# Substitutions in a minibinder against a mycobacterial single-stranded DNA-binding protein

The target is a single-stranded DNA-binding protein from Mycobacteriales, of a family that protects exposed DNA during replication and repair. The modelled site spans several strands, neighbouring loops and both ends of the chain.

Target sequence: MFETPITVVGRIVTDPRRRTVGDQDVVKFRMASNTRRRTDDGNWEPGDSLFVNVNCWGRLVTGVAASLKKGDAVIAVGNVHTNEYDDREGVRRSSLELRAVAVGPDLARYIAKLEKHGQSQAGPAGDADVAGPAAATDSEPEGEGLALSA

Starting binder, a helical protein of 91 residues: HYGLSESEMKKAKNIIYESMYSVMDMVEDWSDDEELIDKLVEKAFEENRERFLEIVVDMVKNGDTSMPNPELQKFIQEIVQKVIEEIKKSQ

In silico complex, binder last:
């Protein structure tokens, strides 16, 4: 089975939320990509909408949590699948889930000042405490979640 | 370890964490207590560990590592149901 790559350009519609899963962190936000279409009168009206939940793992967590918020225009790249579940009221829900490889601000909308990841070396700050830091740069679940707390 | 290469083991671990997160996400409407949800989800996966790992290993060995795998989704829905029932008991 092949994964489905997708690139989505749009806006964040829910504030990014951070959560811990086992020993790793994930950040999730929902984004919308909307089209417009021209009416016969020459005006514009809303066209199709695409909503996707963007799931960020690994080092992407820090960057998204520190940089992005609801309302921001972003570009998200990754692999998408459909998630289905029943809500509390028994209604069957369906959502598109994007496992992000990259997320960035849409620079058609912003002037950005960039700060690099890892410029603060996770140095030998704690000698006797539980784990040493190890850095991960991917958005997959193998990231450095709880390892940084050691 | 079920005879998996390093690459296959990495894929299996990714499926495991994504599966746990999917359950947590699907049940979050049922409680505002995230710590409770985390504990119940972890317990449910642990209680069903052998069957879960058989599904994940089969997926990886057959090259079907996508989350929409029918066997995996059926298992996830079963775990979701178990967690919801435990949340209801705690209220």
């Amino acid at each position: 089975m092949f994964e489905t790559p997708i690139t989505v350009v749009g806006r964040i519609v829910t504030d990014p939320r951070r959560r811990t899963v086992g020993d790793q962190d994930v950040v999730k936000f929902r984004m919308a990509s909307n089209t417009r279409r021209r009416t016969d009168d020459g005006n514009w009206e809303p066209g199709d909408s695409l909503f996707v939940n963007v799931n960020c793992w690994g080092r992407l967590v820090t960057g998204v949590a520190a940089s992005l918020k609801k309302g921001d225009a972003v570009i998200a790249v990754g692999n998408v699948h459909t998630n289905e579940y029943d809500d509390r009221e028994g209604v069957r829900r369906s959502s598109l889930e994007l496992r992000a490889v990259a997320v960035g601000p849409d620079l058609a909308r912003y002037i950005a000042k960039l700060e690099k990841h890892g410029q603060s070396q996770a140095g030998p700050a704690g000698d006797a405490d539980v784990a040493g830091p190890a850095a991960a740069t991917d958005s997959e679940p193998e990231g450095e979640g709880l390892a940084l707390s050691a | 370890h079920y005879g998996l290469s390093e690459s296959e083991m990495k894929k299996a671990k990714n499926i495991i964490y994504e599966s746990m997160y999917s359950v947590m996400d699907m049940v979050e409407d049922w409680s505002d207590d995230e710590e409770l949800i985390d504990k119940l989800v972890e317990k449910a996966f642990e209680e069903n560990r052998e069957r879960f790992l058989e599904i994940v290993v089969d997926m990886v060995k057959n090259g079907d590592t996508s989350m929409p795998n029918p066997e995996l989704q059926k298992f996830i829905q079963e775990i979701v149901q178990k967690v919801i029932e435990e949340i209801k008991k705690s209220q």

All structures, and all judgements of whether binding rises, falls or holds, are computed rather than measured. Each candidate makes substitutions in the running best binder, initially the starting design.

## Candidate 1

Tyr21 to Lys in the first helix accompanies Met67 to Asp in a loop. The starting design has no reliable placement on the target, so neither original residue has assignable contacts. All told, the variant is predicted to bind more weakly, and it is dropped. Its placement is also uncertain, leaving the loss unexplained.

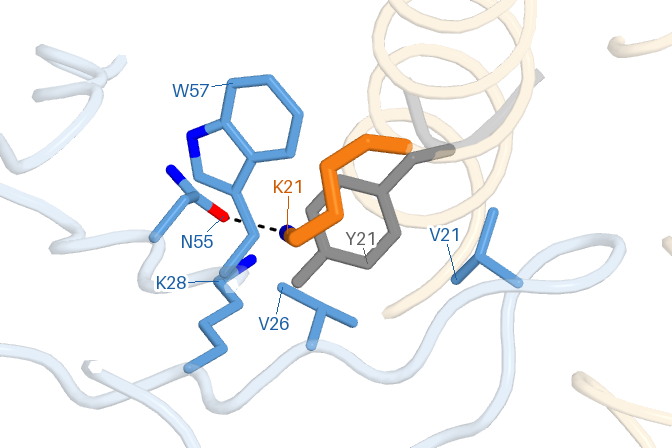
Tyr21 to Lys with target Val21, Val26 and Trp57, showing the old side chain in gray, the new in orange and target residues in blue. The close-ups each come from a single predicted structure, whose polar contacts are dashed; the text counts only contacts that most of the models share.

## Candidate 2

Asn14 to Gln lengthens a first-helix amide whose partners are likewise unknown. Computationally, this binder performs comparably to the running best. It still lacks a dependable pose, and Asn14 stays.

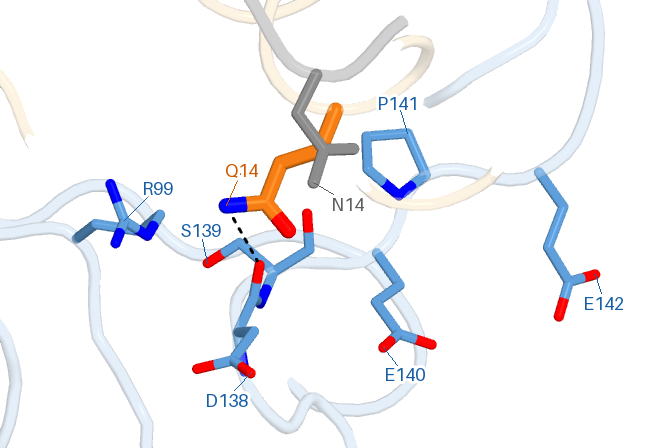
Asn14 to Gln with target Arg99, Glu140 and Pro141.

## Candidate 3

Met24 to Gln in the first helix joins Glu42 to Val in the second, again with no established contacts beforehand. This binder is predicted to engage the target more tightly and becomes the running best.

A pose now emerges. Gln24 packs against target Arg19 and hydrogen-bonds to it and to the backbone of target Thr20, while Val42 grazes target Gly22. An amide can make polar bonds that methionine cannot, which may anchor the helix, though neither substitution is tested alone.

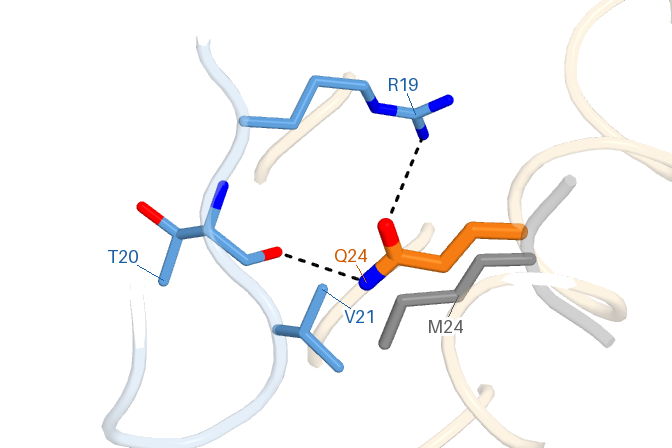
Met24 to Gln with target Arg19, Thr20 and Val21.

## Candidate 4

Asp25 to Asn neutralizes a first-helix residue that forms a salt bridge with target Lys28 but lies near target Glu97. The computed binding call is a gain, and Asn25 is kept.

Asn25 only brushes target Arg19, Lys28, Asn83 and Tyr85, and binder Thr65 loses target Met1 and Phe2. Relief of repulsion from Glu97 plausibly outweighs the lost salt bridge.

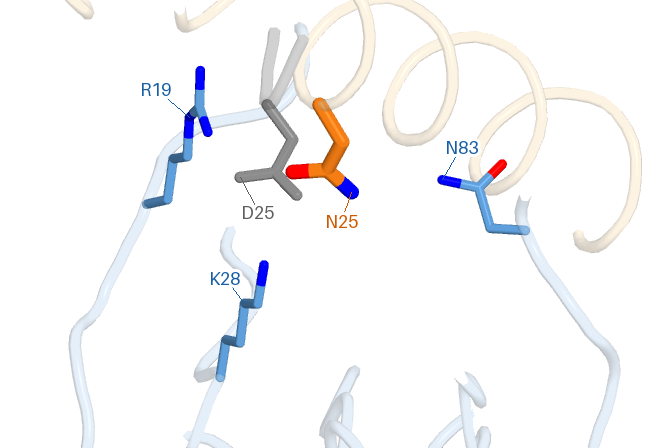
Asp25 to Asn with target Arg19, Lys28 and Asn83.

## Candidate 5

Asp29 to Glu extends a first-helix acid that sits near the like-charged target Asp87. We would expect binding on par with the running best's, so Asp29 remains.

Glu29 packs and hydrogen-bonds with target Arg88, but binder Gln24 loses its bond to target Arg19. These changes may offset each other.

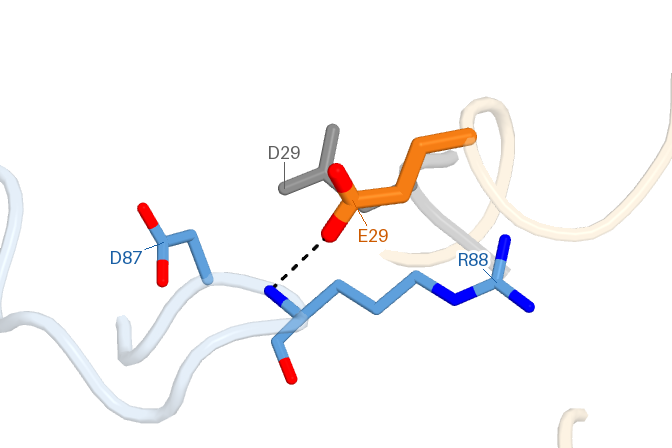
Asp29 to Glu with target Asp87 and Arg88.

## Candidate 6

Gln73 to Arg adds a positive charge at a third-helix position with no persistent target contact. The substitution makes predicted binding stronger and is carried forward.

Arg73 merely skims target Thr82. However, binder Met67 and Pro68 now pack against target His81, and binder Thr65 hydrogen-bonds to target Glu3. The benefit may therefore be indirect, through a better-seated loop.

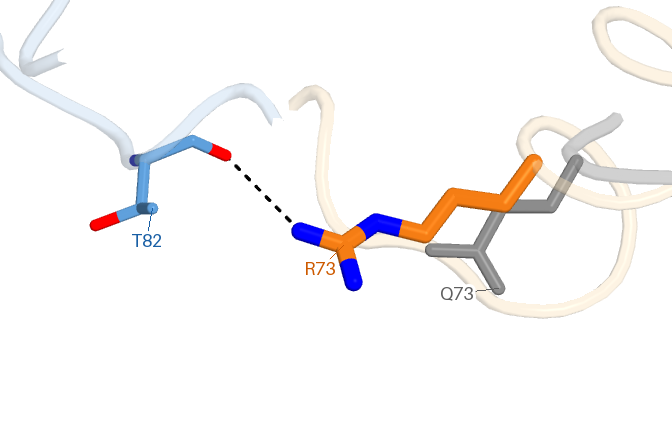
Gln73 to Arg with target Thr82.

## Candidate 7

Tyr21 to Phe is paired with Pro68 to Ser. Tyr21 rests on target Val21, Val26, Asn55 and Trp57 and hydrogen-bonds to Asn55, while Pro68 lies against target Met1 and His81. Overall, the variant is predicted to bind more strongly, and both substitutions are kept.

Phe21 gives up the hydrogen bond but retains the packing and adds target Lys28. Ser68 has only slight contact with target Met1. Elsewhere, binder Lys13 and Asn14 engage target Glu144 and Glu140, respectively. This largely hydrophobic patch seems to need the ring more than the hydroxyl, consistent with the earlier loss involving lysine, although neither candidate isolates position 21.

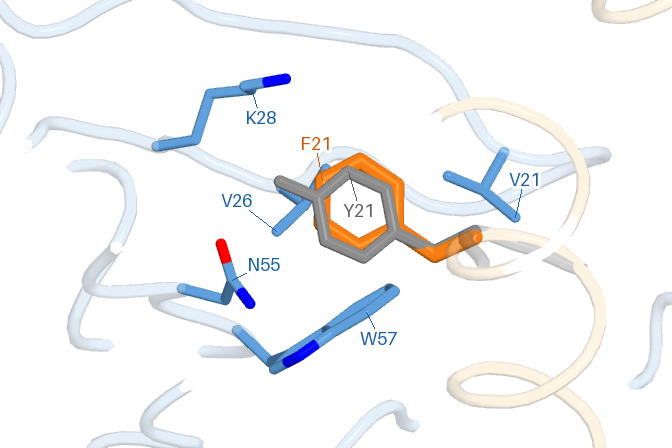
Tyr21 to Phe with target Val21, Val26, Lys28, Asn55 and Trp57.

## Candidate 8

The substitutions are Tyr2 to Ser, Asp38 to Ser, Met67 to Arg and Gln77 to Lys. Second-helix Asp38 packs against target Thr20 and Val21 and hydrogen-bonds to the backbone of target Gly22. Met67 rests on target His81, Tyr2 grazes target Leu148 and Ala150, and Gln77 grazes target Glu84. In the model, this binder compares unfavorably with the running best and is discarded.

Ser38 trades the aspartate's contacts for a hydrogen bond to the target's Thr20 backbone. Arg67 still meets target His81, but Ser2 and Lys77 have no lasting partners, and binder Asp64 and Thr65 lose target Met1 and Glu3. The cost may be spread across these sites.

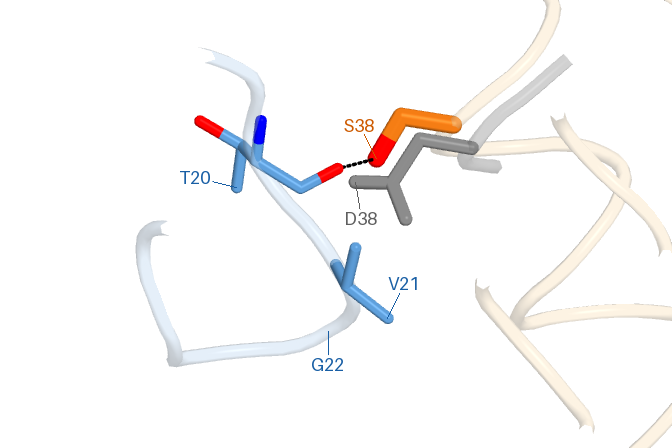
Asp38 to Ser with target Thr20, Val21 and Gly22.

## Candidate 9

This candidate combines Met9 to Arg, Met20 to Phe, Glu28 to Gln and Val42 to Leu. Met9 packs against target Leu148, and Met20 against target Val21 and Leu146. Glu28 forms salt bridges with target Arg19 and Lys28, while Val42 grazes target Gly22. The binder is predicted to engage the target far less tightly and is set aside.

Arg9 loses target Leu148, Phe20 retains only target Val21, and Gln28 just brushes target Lys28. Leu42 behaves much like valine. Losing hydrophobic packing and charge pairing together probably explains the large drop, though individual shares are unknown.

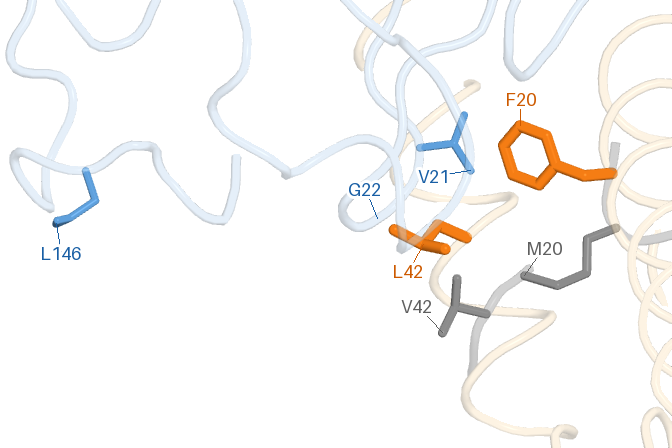
Met20 to Phe and Val42 to Leu with target Val21, Gly22 and Leu146.

## Candidate 10

Phe45 to Tyr adds a hydroxyl to a second-helix ring that lies against target Leu146. The computed call is no change, and Phe45 stays.

Tyr45 has no steady contact, while binder Tyr17 shifts a hydrogen bond from the target's Gly143 backbone to that of Leu146. The target's tail may be flexible enough to adjust.

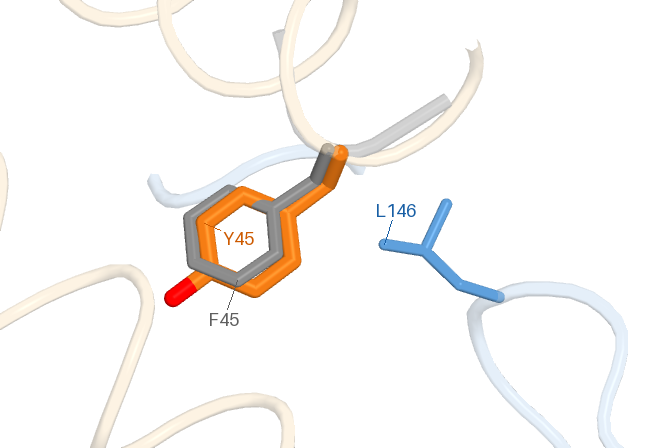
Phe45 to Tyr with target Leu146.

## Candidate 11

Ile15 to Leu, Asp29 to Ser, Thr65 to Ser and Ser90 to Leu are made together. Asp29 lies near target Asp87, Thr65 packs and hydrogen-bonds with target Glu3, and the other two lack stable contacts. Expected binding is stronger than the running best's, and all four are adopted.

Ser29 sheds the repulsion and hydrogen-bonds to the backbone of target Arg88. Ser65 preserves the threonine's contacts, neither leucine engages the target, and binder Arg73 gains a hydrogen bond to target Asn83. Charge removal at position 29 is a plausible contributor, since glutamate brought no gain there, but it is not isolated.

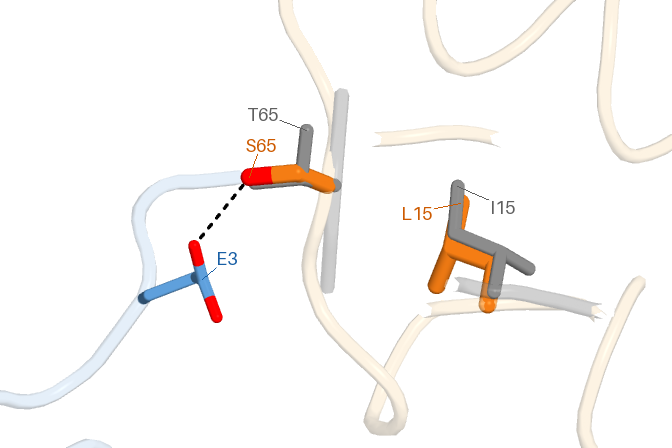
Thr65 to Ser and Ile15 to Leu with target Glu3.

## Candidate 12

Lys10 to Arg alters a first-helix residue that forms a salt bridge with target Glu140. The substitution makes predicted binding no different, and Lys10 is retained. Arg10 finds no steady partner, suggesting that this bridge contributes little.

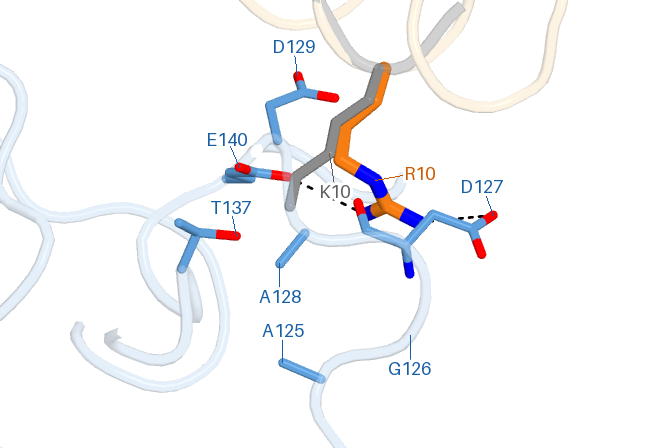
Lys10 to Arg with target Asp127, Asp129 and Glu140.

## Candidate 13

Asp38 to Lys reverses the charge of the residue lying against target Thr20, Val21 and Gly22. On balance, the variant is predicted to bind more weakly, so Asp38 stays.

Lys38 packs and hydrogen-bonds with target Thr20 alone. Despite new contacts elsewhere, binder Gln24 loses its bond to target Arg19, and binder Glu28 its bridge to target Lys28. Aspartate probably fits this turn better, as neither lysine nor serine preserves the bond to the target's Gly22 backbone.

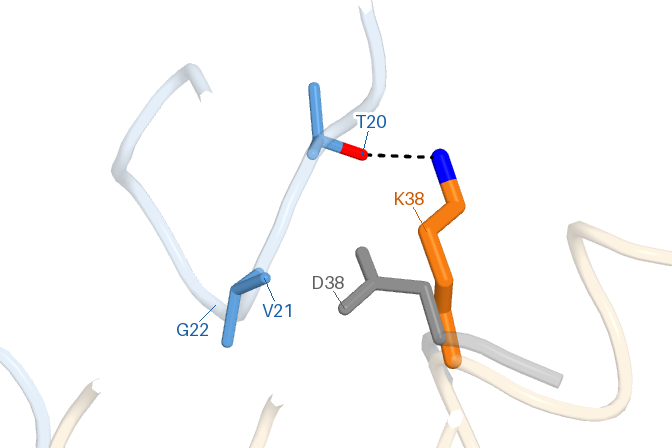
Asp38 to Lys with target Thr20, Val21 and Gly22.

## Candidate 14

Leu53 to Met accompanies Arg73 to Gln. Second-helix Leu53 lightly touches target Leu146, Ala147 and Leu148, and Arg73 hydrogen-bonds to target Asn83. Computationally, this binder matches the running best, and neither substitution is kept.

Met53 still grazes target Ala147 and Leu148, while Gln73 loses the hydrogen bond. Arginine's earlier advantage may depend on context, or Met53 may compensate.

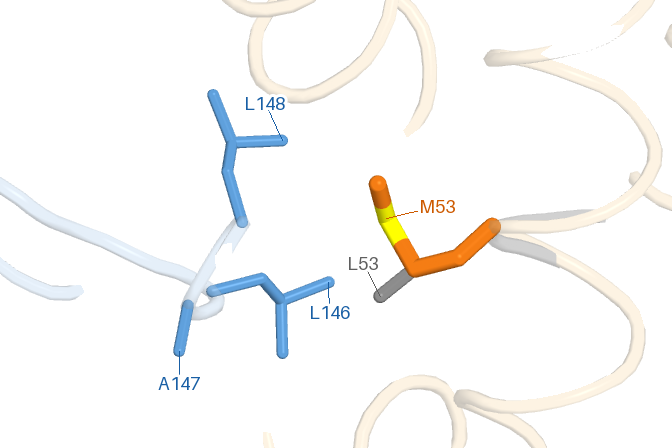
Leu53 to Met with target Leu146, Ala147 and Leu148.

## Candidate 15

Glu34 to Lys reverses a second-helix charge that forms salt bridges with target Arg17 and Arg19. This binder is predicted to engage the target about as tightly as the running best, and Glu34 remains.

Lys34 sits near the like-charged target Arg19, and binder Glu28 loses its bridge to target Lys28, while binder Phe21 gains packing against Arg19. The contacts do not readily explain this tolerance.

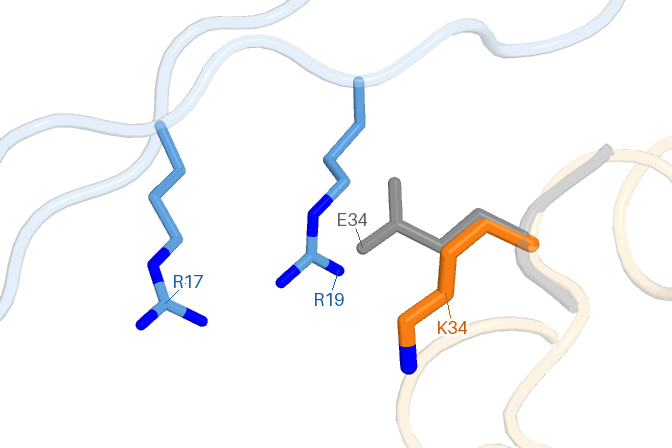
Glu34 to Lys with target Arg17 and Arg19.

## What the predictions favor

The best design is candidate 11, which has a confidently modelled interface and far stronger predicted binding than the start. It carries Leu15, Phe21, Gln24, Asn25, Ser29, Val42, Ser65, Ser68, Arg73 and Leu90.

Final sequence: HYGLSESEMKKAKNLIYESMFSVQNMVESWSDDEELIDKLVVKAFEENRERFLEIVVDMVKNGDSSMSNPELRKFIQEIVQKVIEEIKKLQ

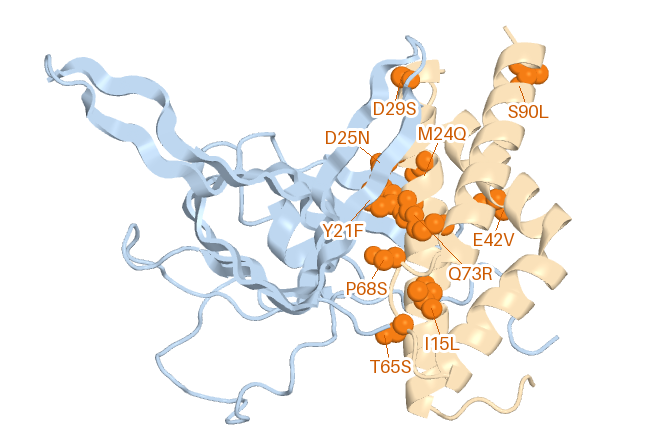
The final complex, with the target in pale blue, the binder in pale orange and side chains that differ from the start as orange spheres.

The first helix carries most of the interface. The predictions favor an aromatic ring at binder position 21 against target Val21, Val26 and Trp57, and an amide at 24 beside target Arg19. They favor neutral polar residues at 25 and 29, where acids lie near target Glu97 and Asp87. Binder Glu28 pairs with target Arg19 and Lys28, and Asp38 fits target Thr20 through Gly22.

Along the target's tail, hydrophobic binder residues at 9, 16 and 20 meet Leu146 or Leu148, while binder Tyr17 hydrogen-bonds to the backbone. The binder's loop adds a hydroxyl at 65 for target Glu3 and packing at 67 against target His81.

Several of these preferences rest on combined substitutions or modelled contacts alone. Binder positions 10, 34 and 45 tolerate the replacements tried. The predictions argue against lysine at 38, and against giving up the methionines at 9 and 20 together with the acid at 28.